The starting design is an antibody Fv, a heavy and a light variable domain, that has no reliably predicted position on its target, a Rieske domain-containing protein from Myxococcota. Every structure and outcome here is computed, and none has been tested by experiment.

Target sequence: MAPKKEVGRVSVAEVKEKGLVRLTHPPFDVLVAWSDGEVFAIEDACNHAGASLAEGWLEDDCVVCPMHAYVFELRTGKLQRPKGLCGDQRTYEAEIEGDEVVVYDTFSLVVG

Starting design: VH: QITLKESGPTLVKPTQTLTLTCTFSGFSEPISRLGASWIRQPPGKALEWLASIARRNVKFYNPSLKSRLTVTKDTSKNQVVLTMTNMDPVDTATYYCARLYFTWFSYWGQGTLVTVSS VL: DIQMTQSPSSLSTSVGDRVTITCRASQDINIFVAWYQQKPGKAPKLLIYDADTLQSGVASRFSGSGSGTDFTFTISSLQPEDVATYFCQQAVRLPFTFGQGTKLEIK

Computed backbone of the complex, before any changes:
Amino acid sequence: MAPKKEVGRVSVAEVKEKGLVRLTHPPFDVLVAWSDGEVFAIEDACNHAGASLAEGWLEDDCVVCPMHAYVFELRTGKLQRPKGLCGDQRTYEAEIEGDEVVVYDTFSLVVG
Amino acid sequence: QITLKESGPTLVKPTQTLTLTCTFSGFSEPISRLGASWIRQPPGKALEWLASIARRNVKFYNPSLKSRLTVTKDTSKNQVVLTMTNMDPVDTATYYCARLYFTWFSYWGQGTLVTVSS
Amino acid sequence: DIQMTQSPSSLSTSVGDRVTITCRASQDINIFVAWYQQKPGKAPKLLIYDADTLQSGVASRFSGSGSGTDFTFTISSLQPEDVATYFCQQAVRLPFTFGQGTKLEIK
């Protein structure tokens, strides 16, 4: 029995077309990304100043934050640029199930 | 060898639409996976960023010129195309294409001078 | 828009001298500055990104430093081939903006 909980889902077609999609989920939105045939899910709010990473762009399996150009690796959430100036983005599991990308939280979240 | 080459008209009349093409060569990845930008330099003035197009055709435009600009990729030809409407003599400049990498311009074309004159 | 102001506008110095050029941003841009060299009639060439990181293939006499709003570009020992205009770019926010340039000449 897996402890993970479904956070939400988005169509594979939309994620492939846009590359970056924001999935609305209280208390924290999730960025769903498509890069090089893989899907990724990380916390959408940039840890520096809270801008939506879904409004940024992809480079080298990283996402570039649109507000201050902070760069996070999609697979690990780790801050790549600049190093050491804010925390890494939280990651989620993303799986392709049929024609949807399903996002799971593998940790318990306290809502509300 | 990595090269970018701008091509298009060198003389344009006021009110006409400028179309410039940039051909990417020597990169290990196709243009669909690369970011590209257009930047211009009026004679004796600072460089001015015009537009960028990133992976998945995500497009960004200089707000001061957004209504006049369109940037696209032609992936079959490994090209990036800039269209700028309603040209005016103030738009006379050398136009460069560049490879956008994250937020800086890692490679530049040699540029093409576009003169706007009646 | 973030304004980038370079100093000096021009500089004439001797081969072997240390050259220093500064760039000031109108807002905090963290480390996100790039420096370019543009020789007469040629395309700009990236030298430095993220304030202090040297682009591959660029000579080690070029260096950069700074954070926040004040940035410095340095040539440790000027060579004849370094005659060019140098300019900075803020790489943090759209629209990307450039300094007006510093023309470097040899006496």
């Amino acid at each position: 029995m897996a402890p993970k909980k479904e956070v939400g889902r988005v169509s594979v077609a939309e994620v492939k077309e846009k590359g970056l999609v924001r999935l609305t989920h209280p208390p924290f939105d999730v960025l769903v990304a498509w890069s090089d045939g893989e899907v990724f899910a990380i916390e959408d709010a940039c840890n520096h100043a809270g801008a939506s990473l879904a409004e940024g762009w992809l480079e080298d399996d990283c996402v570039v934050c649109p507000m201050h150009a902070y760069v996070f690796e999609l697979r690990t959430g780790k801050l790549q640029r600049p190093k050491g100036l804010c925390g890494d983005q939280r990651t989620y599991e993303a799986e392709i199930e049929g024609d949807e990308v399903v996002v799971y939280d593998t940790f318990s979240l306290v809502v509300g | 060898q990595i090269t970018l080459k701008e091509s298009g008209p060198t003389l344009v009349k006021p009110t006409q639409t400028l179309t410039l093409t940039c051909t990417f060569s020597g990169f290990s990845e196709p243009i669909s996976r690369l970011g590209a930008s257009w930047i211009r330099q009026p004679p004796g003035k600072a460089l001015e960023w015009l537009a960028s197009i990133a992976r998945r055709n995500v497009k960004f435009y200089n707000p001061s010129l957004k209504s006049r600009l369109t940037v696209t990729k032609d992936t079959s030809k490994n090209q990036v195309v800039l269209t700028m409407t309603n040209m005016d003599p103030v738009d006379t400049a050398t136009y460069y294409c560049a490879r956008l990498y994250f937020t800086w311009f890692s490679y530049w074309g040699q540029g093409t001078l576009v003169t706007v004159s009646s | 828009d973030i304004q980038m102001t370079q100093s000096p506008s021009s500089l004439s110095t001797s081969v072997g001298d240390r050259v220093t050029i500064t760039c000031r941003a109108s807002q905090d841009i963290n480390i996100f500055v790039a420096w370019y060299q543009q020789k007469p009639g040629k395309a700009p060439k990236l030298l430095i990104y993220d304030a202090d990181t040297l682009q591959s293939g660029v000579a080690s006499r070029f260096s950069g430093s700074g954070s926040g709003t004040d940035f410095t570009f340095t040539i440790s020992s000027l060579q004849p081939e370094d005659v060019a205009t140098y300019f900075c770019q803020q790489a943090v926010r759209l629209p990307f903006t450039f300094g007006q340039g510093t023309k470097l000449e040899i006496k």

Residues are numbered sequentially along each chain, and the antibody's are marked heavy or light. Each step alters the incumbent, the best design so far.

## Step 1: heavy R99N, light D50E

Heavy R99N in CDR-H3 and light D50E in CDR-L2 together lower predicted affinity. One replacement removes a positive charge and the other lengthens an acidic side chain. Neither design is placed reliably enough for contacts to explain the loss, and the start remains the incumbent.

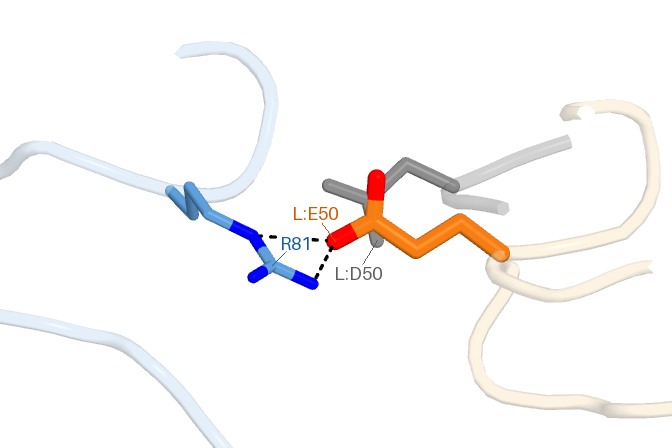
Light D50E near target Arg81, with the old side chain gray, the new one orange and the target blue. Only one of the repeated predictions is pictured each time, with dashes for its possible hydrogen bonds; some don't hold up in repeat predictions, and the text doesn't count them.

## Step 2: light D50T

With light D50T alone, predicted affinity is lower. Threonine is neutral and branched, so the lost charge may matter, although there is no dependable pose to confirm it. The aspartate stays.

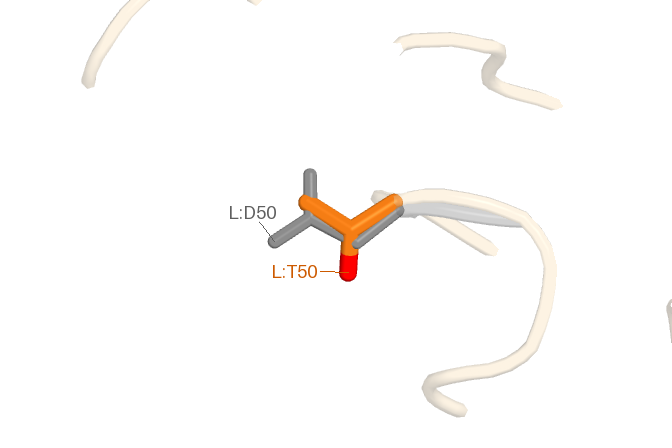
Light D50T, with the old binder overlaid on the new pose and no target residue close enough to draw.

## Step 3: heavy F60S

Heavy F60S, in CDR-H2, gives lower predicted affinity and is dropped. A small polar group offers much less surface to bury than an aromatic ring, a plausible cost that the uncertain structures cannot verify.

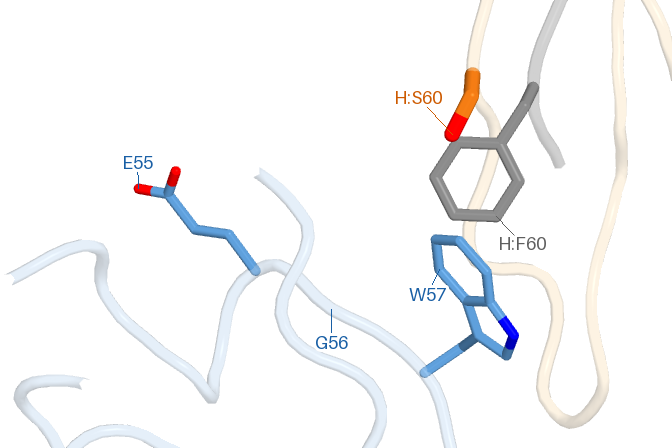
Heavy F60S with target Glu55, Gly56 and Trp57.

## Step 4: light N30S

Light N30S, in CDR-L1, also lowers predicted affinity. Serine can still form hydrogen bonds but has less reach than asparagine. The antibody's placement stays unresolved, so the cause is unknown, and asparagine is retained.

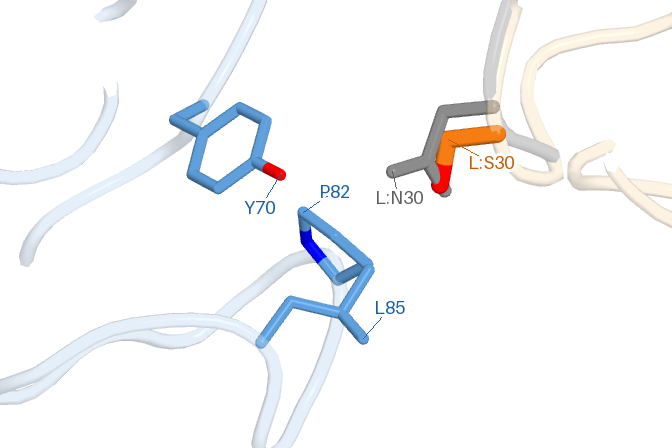
Light N30S with target Tyr70, Pro82 and Leu85.

## Step 5: light F32D

After light F32D, in CDR-L1, predicted affinity is lower than the incumbent's. A carboxylate is much harder to remove from water than a phenyl ring, which may account for this, though no trustworthy contacts are available.

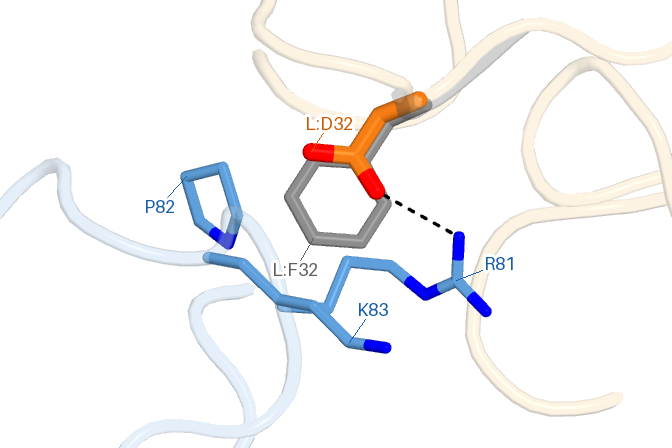
Light F32D with target Arg81, Pro82 and Lys83, the old binder overlaid on the new pose.

## Step 6: heavy W104F, light F32L

Pairing heavy W104F in CDR-H3 with light F32L yields lower predicted affinity. Both side chains stay hydrophobic but shrink, so size or shape may matter at one or both sites. The complex is again too uncertain to say more.

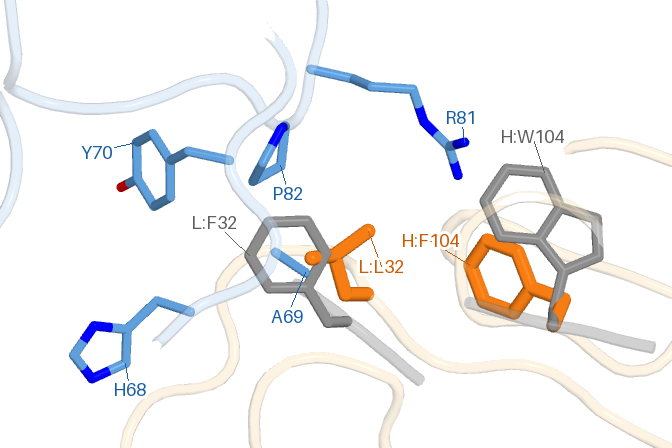
Light F32L and heavy W104F with target His68, Tyr70, Arg81 and Pro82.

## Step 7: light F32Y, light D50Y

Light F32Y and light D50Y leave predicted affinity lower, so the start is still the incumbent. The first adds a hydroxyl to a ring, and the second exchanges a small acid for a bulky aromatic. Their effects cannot be separated, and no clear binding mode emerges.

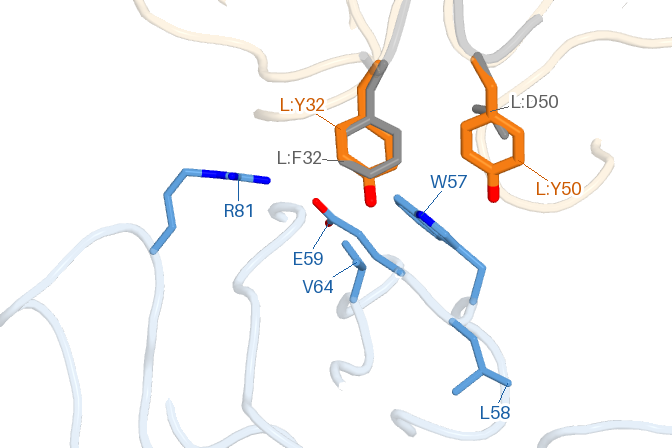
Light F32Y and light D50Y with target Trp57, Glu59, Val64 and Arg81, the old binder overlaid on the new pose.

## Step 8: heavy F102Y, light V92H

Heavy F102Y in CDR-H3 and light V92H in CDR-L3 give higher predicted affinity, and this variant becomes the incumbent. The antibody now sits in a pose definite enough to interpret.

Heavy Tyr102 uses its backbone to hydrogen-bond with target Trp57 and Glu59, and lies against the target's strand residues Glu59, Val64 and Val71. Its side chain also hydrogen-bonds to target Asp60. Light His92 rests against His68 in a target loop and hydrogen-bonds to its backbone, which a valine side chain cannot do. Both replacements add a polar group that finds a partner, and this step alone cannot divide the credit.

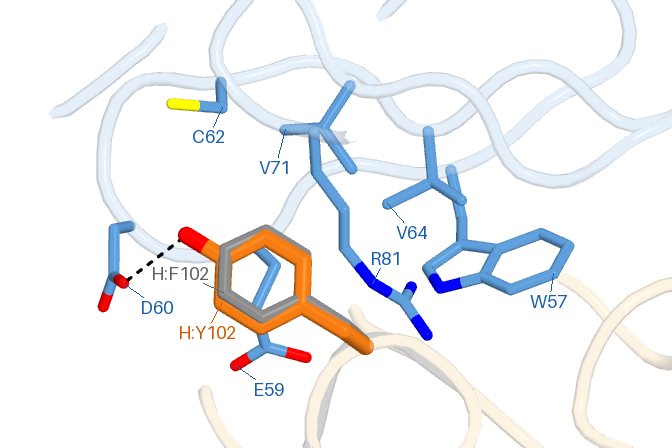
Heavy F102Y with target Trp57, Glu59, Asp60, Val64 and Val71.

## Step 9: heavy R99L, light F32M

With heavy R99L and light F32M, predicted affinity is far lower, and neither is kept. In the incumbent, heavy Arg99 forms a salt bridge with target Glu59, while light Phe32 presses against target Tyr70, Arg81 and Pro82. Leucine cannot pair with an acid, and methionine lacks a flat ring face. Either change could explain why the variant no longer settles into a clear pose.

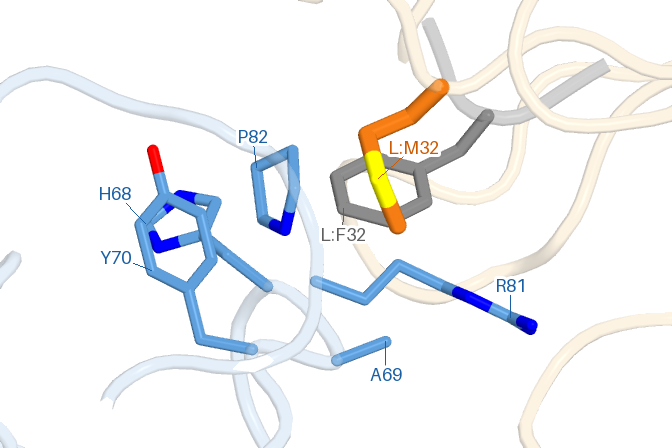
Light F32M with target His68, Tyr70, Arg81 and Pro82.

## Step 10: heavy F60Q, heavy T103V

Heavy F60Q plus heavy T103V sends predicted affinity far lower, and the incumbent stands. Both original residues lie against target Trp57, and heavy Thr103, in CDR-H3, also hydrogen-bonds to target Arg81. Glutamine gives up the aromatic surface, while valine keeps threonine's shape without its hydroxyl. Either loss may be responsible, but the variant's placement is too doubtful to show its contacts.

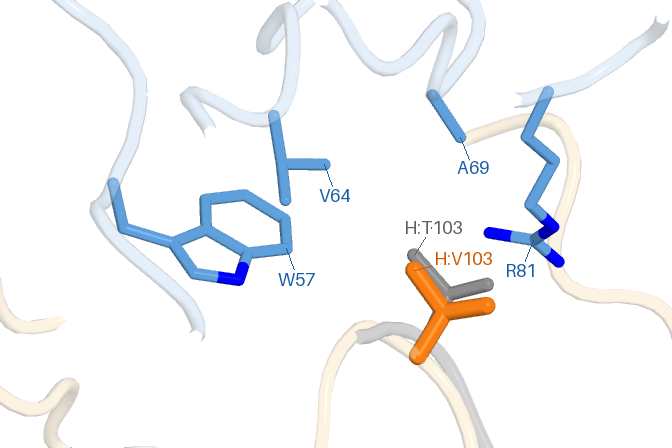
Heavy T103V with target Trp57, Val64, Ala69 and Arg81, the variant overlaid on the earlier design's pose.

## Step 11: heavy Y102M, heavy T103M

The adjacent replacements heavy Y102M and T103M result in much lower predicted affinity and are discarded. They remove the ring covering target Val64 and Val71, along with the hydroxyls that reach target Asp60 and Arg81. No reliable pose remains. Two flexible side chains probably fit this surface poorly, though the fault could lie mostly with one.

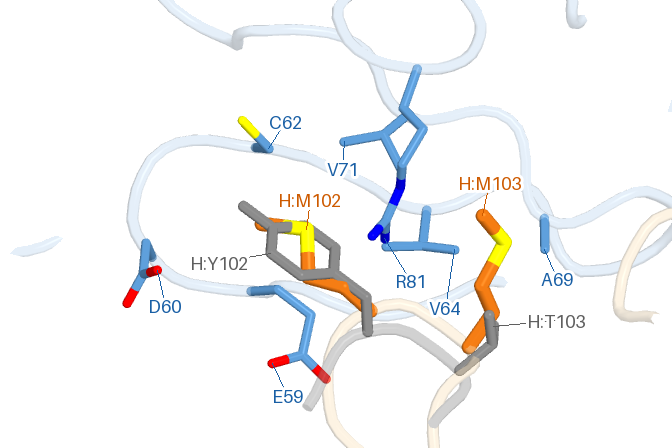
Heavy Y102M and T103M with target Glu59, Asp60, Val64, Val71 and Arg81.

## Step 12: heavy V58K

Heavy V58K, in CDR-H2, brings higher predicted affinity and is carried forward. The valine only grazes target Gly56. Lysine lies along target Glu55 and Gly56 and hydrogen-bonds to the backbone of target Ala54, in a helical segment. Its greater reach and hydrogen-bonding tip likely account for the gain.

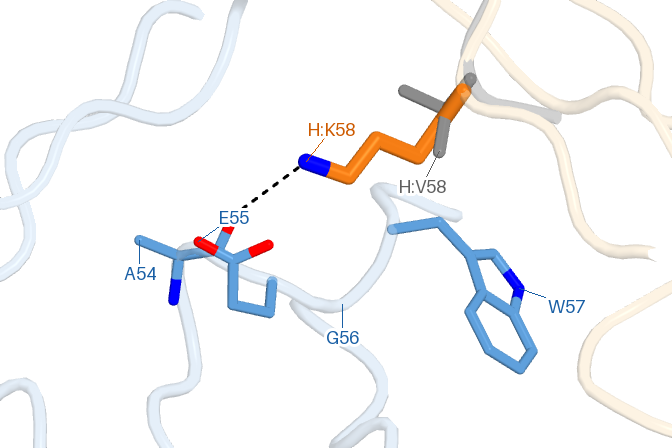
Heavy V58K with target Ala54, Glu55, Gly56 and Trp57.

## Step 13: heavy Y102F

Heavy Y102F leaves predicted affinity about the same, so the incumbent keeps its tyrosine. Phenylalanine loses contact with target Asp60 but preserves the backbone hydrogen bonds and the packing against target Glu59, Val64 and Val71. The ring therefore seems to matter more than the hydroxyl. This also suggests that light His92 supplies much of the gain in step 8, although heavy Lys58 is now present too.

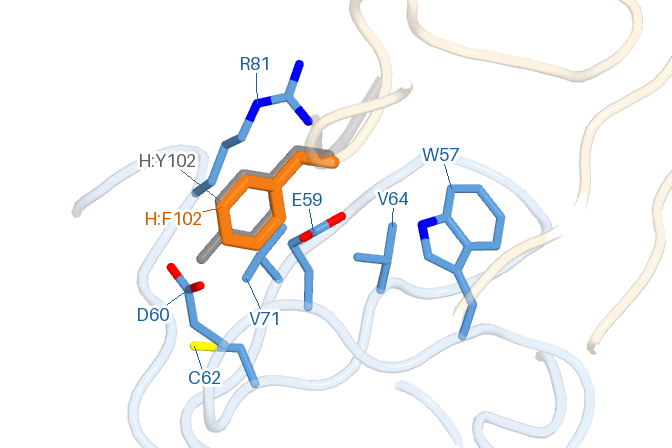
Heavy Y102F with target Trp57, Glu59, Asp60, Val64 and Val71.

## Step 14: heavy R56Y

With heavy R56Y in CDR-H2, predicted affinity is higher, making this the new incumbent. The arginine touches only target Lys18, a helix residue of like charge. Tyrosine spreads across target Lys18, Gly19 and Leu58 and hydrogen-bonds to the backbone of target Trp34. Nearby, heavy Arg55 gains a hydrogen bond to target Ser35, while heavy Lys58 loses its packing against target Glu55. Broader contact, new hydrogen bonds and relief of charge repulsion may all contribute.

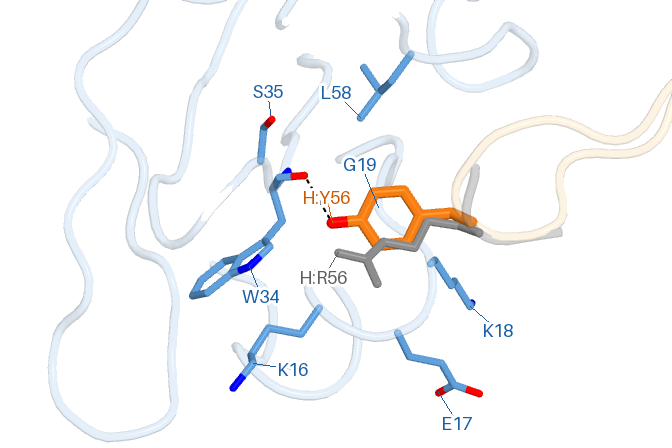
Heavy R56Y with target Lys18, Gly19, Trp34, Ser35 and Leu58.

## Step 15: heavy G35S, heavy Y102F

Combining heavy G35S in CDR-H1 with heavy Y102F leaves predicted affinity essentially unchanged, and neither is adopted. The glycine has no consistent target contact, and serine merely brushes target Trp57, Leu58 and Glu59. Heavy Phe102 keeps the ring packing and its own backbone bonds but loses tyrosine's hydrogen bonds to target Asp60 and the Glu59 backbone. Heavy Lys58 gains one to the backbone of target Gly56. The hydroxyl again looks dispensable, though small effects could be cancelling.

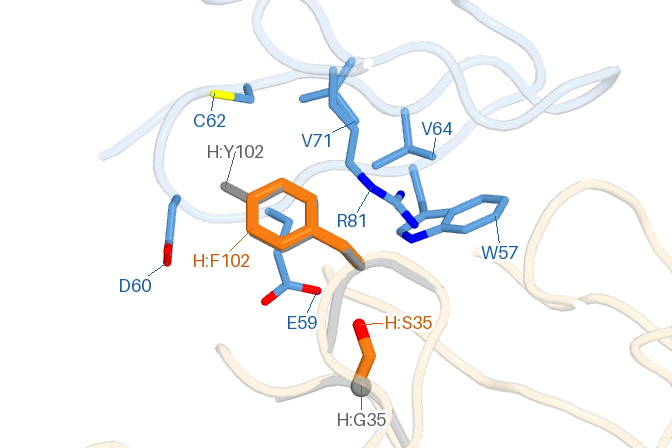
Heavy Y102F and G35S with target Trp57, Glu59, Asp60, Val64 and Val71.

## Step 16: heavy R55H, heavy Y56T

Heavy R55H and Y56T, both in CDR-H2, make predicted affinity far lower, and the incumbent holds. Heavy Arg55 forms a salt bridge with target Asp36 and a hydrogen bond with target Ser35, whereas histidine only leans on target Leu58. Threonine touches the same residues that tyrosine packs against but misses the backbone of target Trp34. Heavy Lys58 trades its bond to target Ala54 for packing and a salt bridge with target Glu55. That new charge pair apparently cannot offset the lost polar contacts, and neither replacement can be blamed alone.

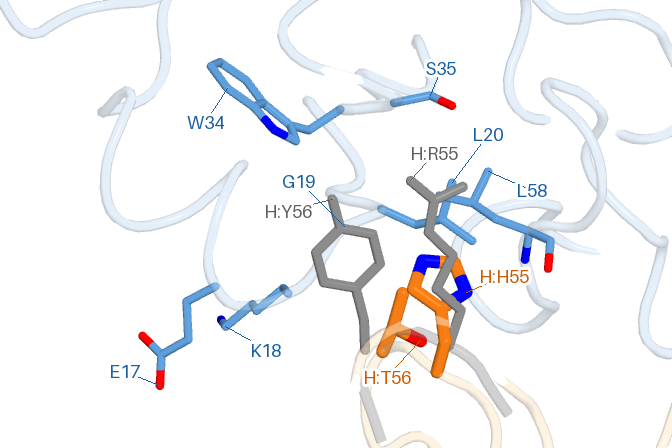
Heavy Y56T and R55H with target Lys18, Gly19, Trp34, Ser35 and Leu58.

## The resulting design

The best design is the one from step 14, carrying heavy R56Y, V58K and F102Y with light V92H. Its predicted affinity is far higher than the start's, and its interface is modelled with moderate confidence.

Final design: VH: QITLKESGPTLVKPTQTLTLTCTFSGFSEPISRLGASWIRQPPGKALEWLASIARYNKKFYNPSLKSRLTVTKDTSKNQVVLTMTNMDPVDTATYYCARLYYTWFSYWGQGTLVTVSS VL: DIQMTQSPSSLSTSVGDRVTITCRASQDINIFVAWYQQKPGKAPKLLIYDADTLQSGVASRFSGSGSGTDFTFTISSLQPEDVATYFCQQAHRLPFTFGQGTKLEIK

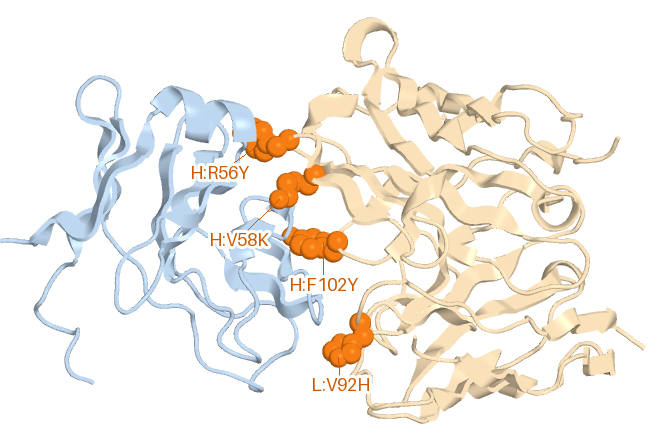
The whole final complex, with the target pale blue, the binder pale orange and side chains that differ from the start as orange spheres.

## What this target wants

The predictions favor a CDR-H3 that lies along target Trp57 to Asp60, with an aromatic ring at heavy 102 covering target Val64 and Val71. Tyrosine and phenylalanine serve about equally. In CDR-H2 they favor side chains that reach the target's backbone, tyrosine at heavy 56 and lysine at heavy 58, each supported by a single replacement. Histidine at light 92 appears to do similar work at target His68.

The target's charges are met by opposite ones: heavy Arg33 and Arg55 at Asp36, heavy Arg99 at Glu59, and light Asp50 at Arg81. Heavy Phe60 and Thr103 flank target Trp57, while heavy Trp104, light Phe32 and light Asn30 cover the target's Arg81 and Pro82.

The predictions argue against removing the tested charge partners, exchanging interface rings for smaller or more flexible side chains, or making heavy 103 nonpolar. Much of that evidence comes from paired replacements or uncertain poses, so it supports the overall pattern more firmly than any one position.